# Substitutions in a nanobody directed at a DUF2835 protein

The target, a DUF2835 domain-containing protein from Alteromonadaceae, offers this nanobody a surface of strands and adjoining helices, where a hydrophobic patch lies among lysines and arginines. All structures and binding effects described here are computed predictions, not experimental measurements.

Target sequence: MQTFYFTLSLKYELCERLYIPGTNTVVMRADNGKRIQLPVRNLRPHVSPIGIKGRFRLIIDDNNKIKSFEKIA

Starting nanobody sequence: EVQLVESGGGVVQPGGSLRLSCAASGFISDDYTMYWYRQAAGIERELIASILSDGPTYYVDSVKGRFTISRDNSENTMYLQMNSLRAEDTGLYYCAAGRQFRLAGEPDKEYWGQGTLVTVSS

Predicted starting complex, target first:
Amino acid sequence: MQTFYFTLSLKYELCERLYIPGTNTVVMRADNGKRIQLPVRNLRPHVSPIGIKGRFRLIIDDNNKIKSFEKIA
Amino acid sequence: EVQLVESGGGVVQPGGSLRLSCAASGFISDDYTMYWYRQAAGIERELIASILSDGPTYYVDSVKGRFTISRDNSENTMYLQMNSLRAEDTGLYYCAAGRQFRLAGEPDKEYWGQGTLVTVSS
Repeated sequence: MQTFYFTLSLKYELCERLYIPGTNTVVMRADNGKRIQLPVRNLRPHVSPIGIKGRFRLIIDDNNKIKSFEKIA
Repeated sequence: EVQLVESGGGVVQPGGSLRLSCAASGFISDDYTMYWYRQAAGIERELIASILSDGPTYYVDSVKGRFTISRDNSENTMYLQMNSLRAEDTGLYYCAAGRQFRLAGEPDKEYWGQGTLVTVSS
């Protein structure tokens, strides 16, 4: 199990790009500097009228399967 | 093209304070996060603090309560106030800027400074 943290402040206008047809993945910079590729379907639930704001925890297993991506603050 | 230039490093006794600056030349969009990293001799560079364009901050446990990151967008400058310095804080301190996210296939542009040296010794 590996855990990564993200501190995000994305304006709603940038979040609209998650809905472009054919868009499947994003690359995100974790707080530790590593770049993590995620399916857009893991981000879309966190979109609000103010965009995506907060601190998030990603948990993945040893086979790189996503176990959770949750807002923690 | 953006360039980052750190300043404010120096020699200080344990318990002392320093304030580092990171000046940016050129425009950095508001979807970028700014970071401080440090590198001690023989060790990989480590993230110590970050600040988003709208203010939220992050610190690693080893500096929480001692270091404060801040940002002056009107001066295009980030700061690191370092208090209660310890010998283990000695190292080369870098500022960096990068996007929080990008779509796959988009360019992954990051900016790094050259570093400023902090030495904590009696």

Numbering is sequential along each chain. The binder's CDR3 loop forms backbone hydrogen bonds with target T25, V27 and R29, and sets F101 against the hydrophobic patch. Each mutant is built on, and compared with, the best design so far, called the template. Substituted positions always belong to the binder.

## Q to L at position 100 and R to S at position 102

The predicted verdict on this pair is reduced binding, so the template stays. Q100 packs against target L8 and L10 and hydrogen-bonds to the S9 backbone; of these contacts, leucine keeps only L8. Serine gives up the packing of R102 against target V27. Both positions retain their backbone pairing, which points to the side-chain losses as the cause.

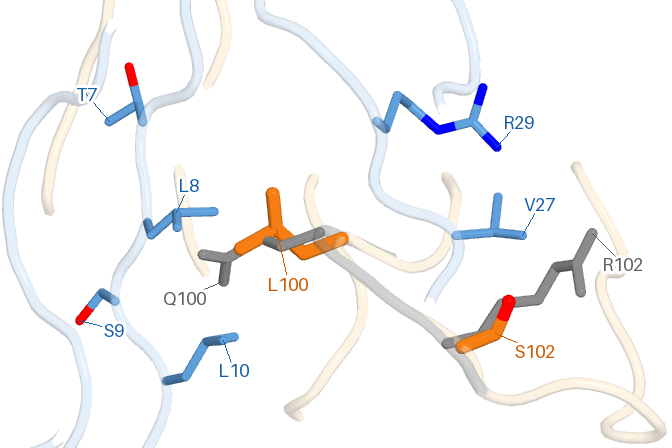
Q to L at position 100 and R to S at position 102, old side chains gray and new ones orange, with target L8, S9, L10, V27 and R29 in blue. The close-ups each come from a single predicted structure, whose polar contacts are dashed; the text counts only contacts that most of the models share.

## A to M at position 104

The binder with this substitution is expected to bind about as avidly as the template, which is retained. Methionine preserves alanine's backbone bond to target T25 and adds packing against T25, V27 and Q37. Losses elsewhere may offset this, including hydrogen bonds from binder Y35 and Y37 to target R29.

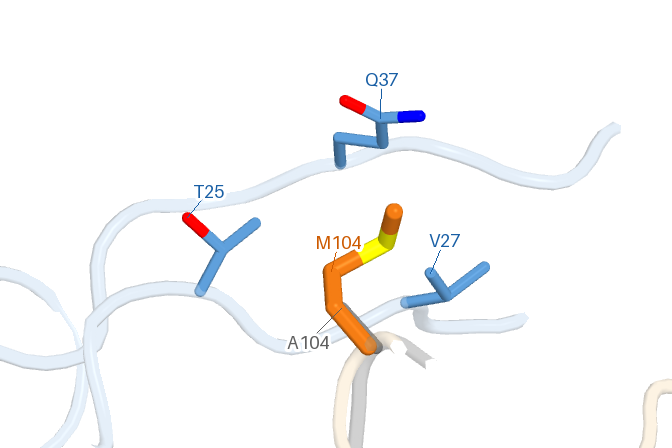
A to M at position 104, beside target T25, V27 and Q37.

## D to I at position 30 and D to M at position 108

This mutant is predicted to bind less strongly and is set aside. D30 forms a salt bridge with target K11, whereas isoleucine finds no lasting partner. Methionine rests against target V27 and R35 but cannot replace the salt bridge from D108 to R35. Lost charge pairing is a plausible cause, though neither substitution is tested alone.

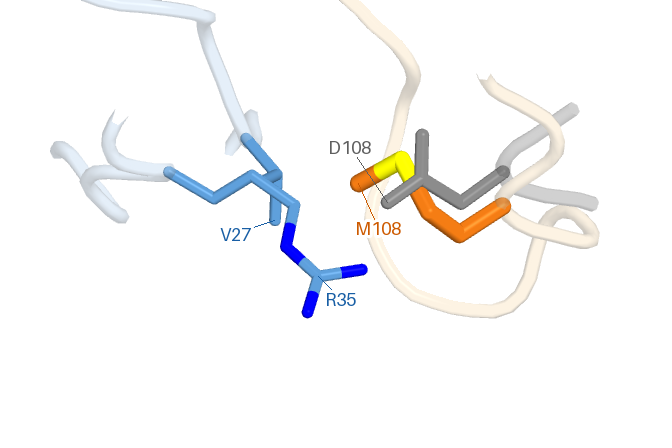
D to M at position 108, beside target V27 and R35.

## R to Q at position 102 and L to K at position 103

If these substitutions are engineered into the binder, the target is expected to find it a looser partner. Glutamine keeps the backbone bond to target V27 but loses the packing. L103 lies against target R17 and T23, which lysine only grazes, and a positive charge may be unwelcome near that arginine. The template stands.

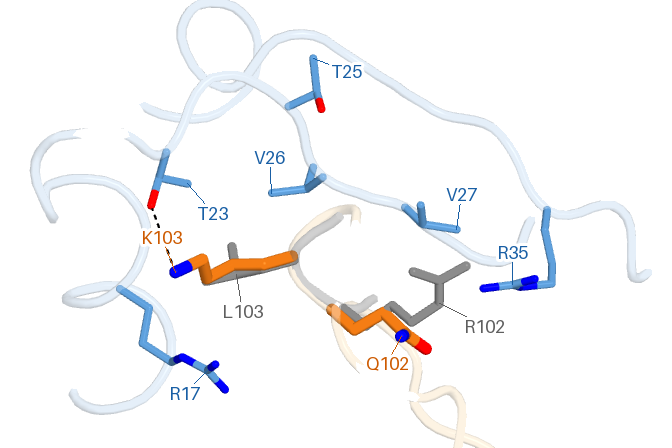
R to Q at position 102 and L to K at position 103, near target R17, T23, T25, V26 and V27.

## Y to W at position 35 and F to W at position 101

Swap in both tryptophans and the modelled binder ends up binding much like the template. W35 still packs against target R29 but lacks tyrosine's hydrogen bond to it. W101 meets the same target residues as phenylalanine: L10, L14, L18, V26 and M28. The larger rings find no new partners, and neither is kept.

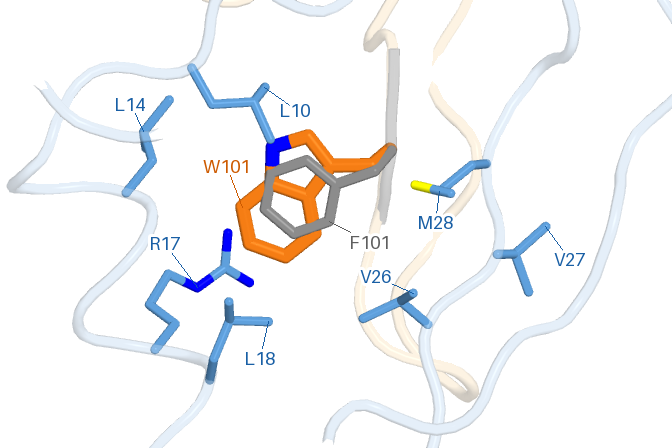
F to W at position 101, among target L10, L14, L18, V26 and M28.

## L to H at positions 52 and 103

With both histidines, computed binding comes out weaker than for the template, and they are dropped. L52 spans target T7, L8 and S9, while H52 covers only S9. H103 keeps leucine's contacts with target R17 and T23 and adds a hydrogen bond to the R17 backbone. Reduced packing at position 52 may outweigh that gain, but contacts also shift elsewhere.

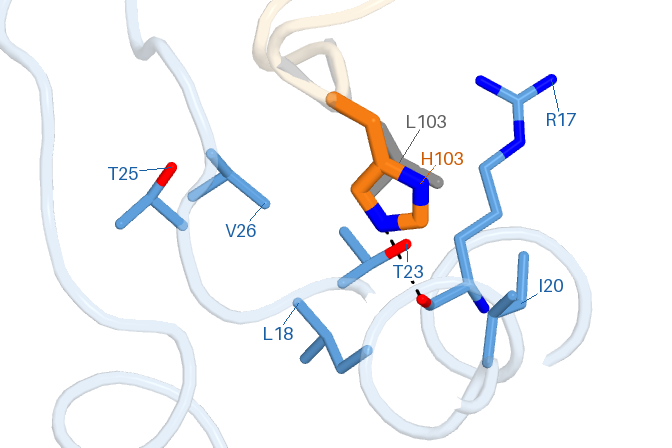
L to H at position 103, near target R17, L18 and T23.

## R to S at position 102

The predicted verdict on this substitution alone is essentially unchanged binding, and the template keeps arginine. Serine loses the packing against target V27 but preserves the backbone bond, which needs no particular side chain. This suggests that the earlier double mutant suffers from leucine at position 100, either alone or in combination with serine.

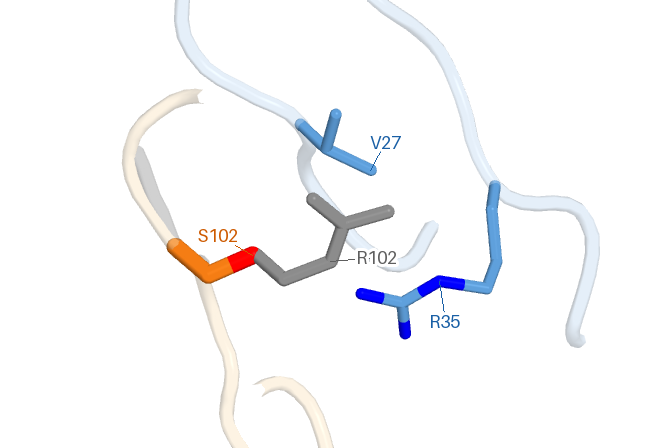
R to S at position 102, beside target V27 and R35.

## T to I at position 33 and F to I at position 101

The binder with both isoleucines is predicted to bind more avidly than the template, and takes its place. In CDR1, T33 has no steady contact, and I33 only brushes target T7. I101 retains target L10, V26 and M28 but loses phenylalanine's reach to L14 and L18. The contacts do not explain the gain or show which substitution supplies it.

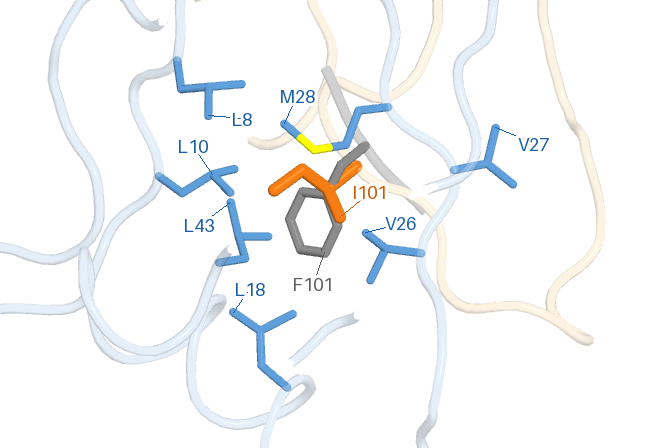
F to I at position 101, among target L10, L18, V26 and M28.

## E to D at position 106

By prediction, this mutant binds about as strongly as the new template, and it is not adopted. Aspartate is a methylene shorter than glutamate, yet either forms a salt bridge with target R17. The flexible arginine presumably accommodates both lengths.

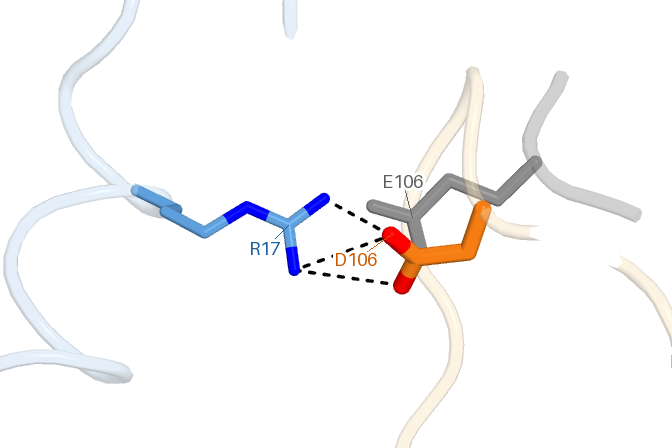
E to D at position 106, beside target R17.

## I to L at position 101

If leucine is engineered in here, the target is predicted to find the binder a tighter partner, and this mutant becomes the template. Both isomers contact target L10, V26 and M28, so new partners cannot explain the difference. Leucine branches farther from the backbone and may fit the same patch more comfortably.

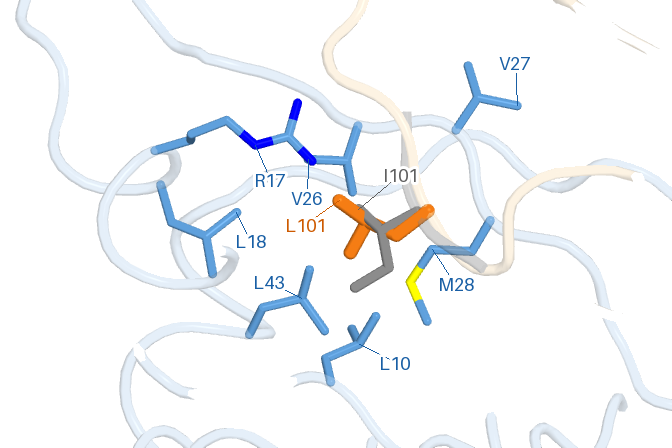
I to L at position 101, among target L10, V26 and M28.

## Y to R at position 58 and Q to M at position 100

Swap in this pair and the nanobody ends up a stronger predicted binder; both substitutions enter the template. In CDR2, Y58 merely leans on target D31, whereas arginine adds a salt bridge to it and also contacts target R55, despite their like charges.

Methionine loses glutamine's hydrogen bond to the target S9 backbone but lies along L8, S9 and L10, with the backbone bond to R29 intact. Its unbranched chain may follow this strand better than leucine does, although the gain cannot be assigned to either substitution alone.

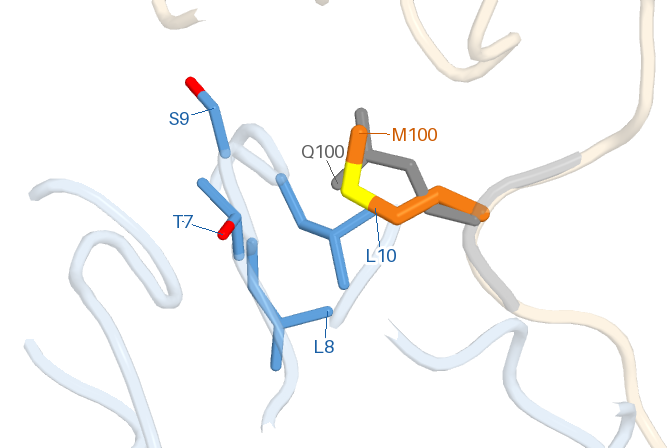
Q to M at position 100, alongside target T7, L8, S9 and L10.

## D to P at position 54

With proline, predicted binding comes out weaker than for the template, so aspartate stays. D54, in CDR2, hydrogen-bonds to target S9 and forms a salt bridge with K53. Proline does neither and only skims S9. These losses probably account for the result, though its ring may also constrain the loop.

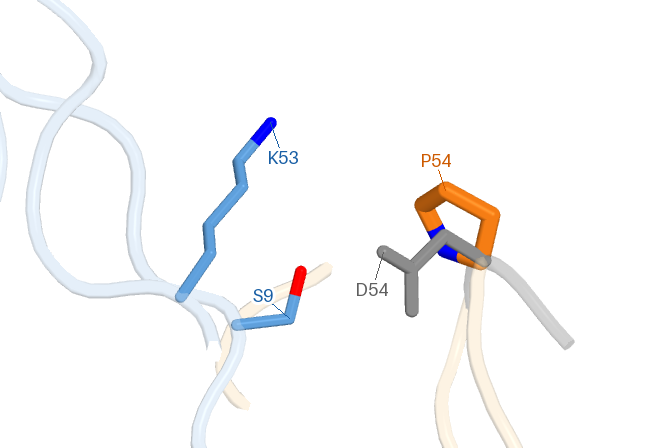
D to P at position 54, beside target S9 and K53.

## D to Y at position 31

The computed verdict on this CDR1 substitution is reduced binding, and it is discarded. Aspartate and tyrosine both rest against target L14, so the local contacts offer no explanation. The cost may be indirect, since binder D108 loses a salt bridge to target R29.

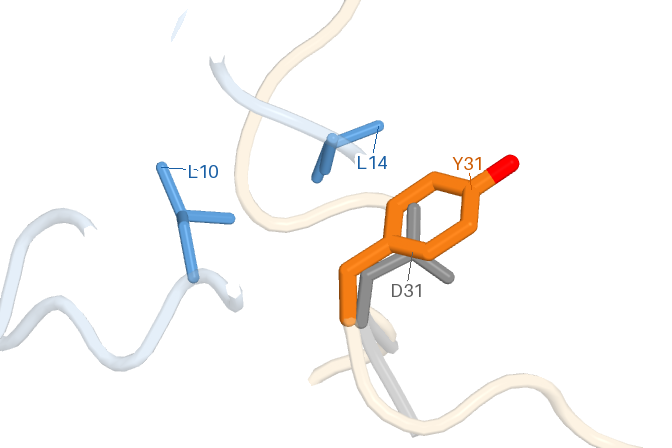
D to Y at binder position 31, near target L10 and L14.

## I to V at position 33

The binder with valine is expected to bind less avidly than the template, which keeps isoleucine. In this template I33 lightly touches target R29, while the shorter valine has no steady contact. Target R29 also loses its hydrogen bond to the binder R99 backbone and its salt bridge to binder D108. Isoleucine may therefore help organize the interface around this arginine.

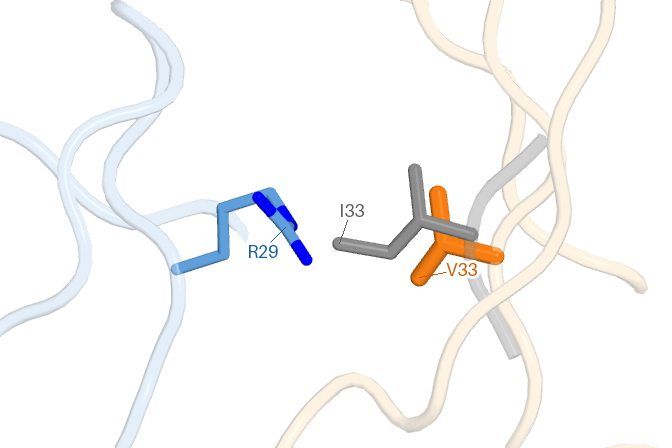
I to V at position 33, near target R29.

## E to Q at position 110

This mutant is predicted to bind about as strongly as the template, which remains unchanged. Glutamate forms salt bridges with target R29 and R35, and the similarly shaped glutamine hydrogen-bonds to both. A neutral polar partner appears sufficient here, perhaps because binder D108 still supplies a negative charge.

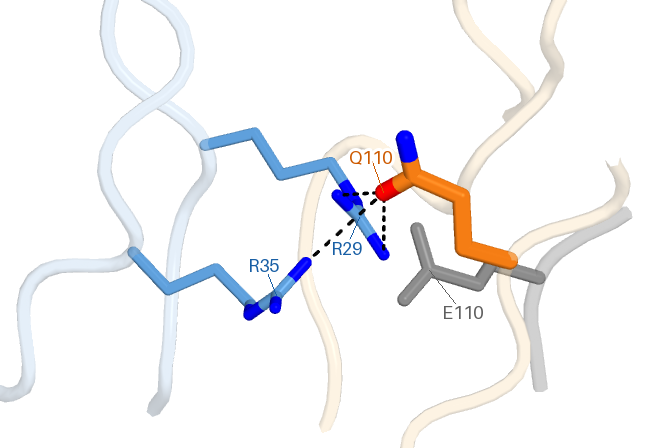
E to Q at position 110, beside target R29 and R35.

## D to L at position 54 and R to W at position 102

If these substitutions are built in, the target is expected to find the binder a looser partner, so neither is kept. Tryptophan preserves arginine's contacts with target V27 and adds packing against R29 and R35. Leucine, however, forfeits the bonds from D54 to target S9 and K53 and makes no lasting contact. As with proline, losing the aspartate is the likely cost.

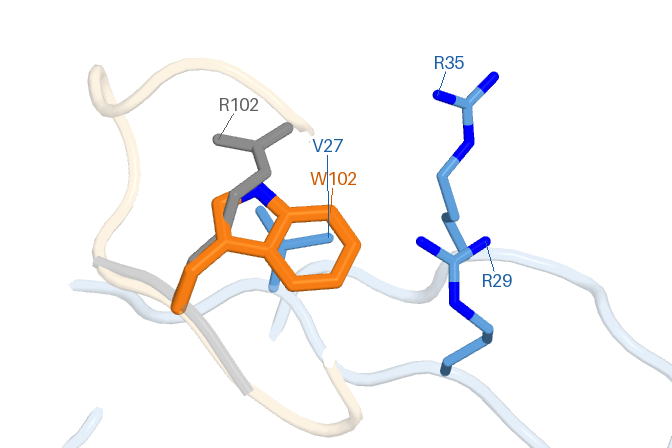
R to W at position 102, beside target V27, R29 and R35.

## The resulting design

The best design carries T to I at position 33, Y to R at position 58, Q to M at position 100 and F to L at position 101. Its interface is modelled with confidence, and its predicted binding is far better than that of the starting nanobody.

Final sequence: EVQLVESGGGVVQPGGSLRLSCAASGFISDDYIMYWYRQAAGIERELIASILSDGPTRYVDSVKGRFTISRDNSENTMYLQMNSLRAEDTGLYYCAAGRMLRLAGEPDKEYWGQGTLVTVSS

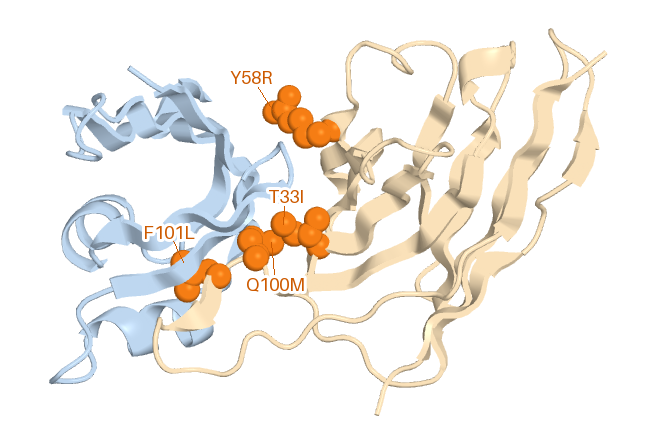
The final complex, with the target pale blue, the binder pale orange and side chains that differ from the start as orange spheres.

## What this target wants from a binder

The predictions favor a CDR3 whose backbone at positions 100, 102 and 104 pairs with target R29, V27 and T25. At position 101 they prefer leucine to isoleucine against target L10, V26 and M28. They favor methionine at 100 together with arginine at 58, which pairs with target D31, and isoleucine over valine at 33.

Around this core, the favored design meets target lysines and arginines with acidic residues at binder positions 30, 54, 106, 108 and 110, with the clearest case for D54. Serine at 102, methionine at 104, aspartate at 106 and glutamine at 110 are each tolerated without predicted gain.

The predictions disfavor nonpolar replacements for binder D54 and tyrosine at binder position 31. Paired substitutions argue, less conclusively, against removing the acids at 30 and 108, placing leucine at 100, or exchanging the leucines at 52 and 103 for polar side chains.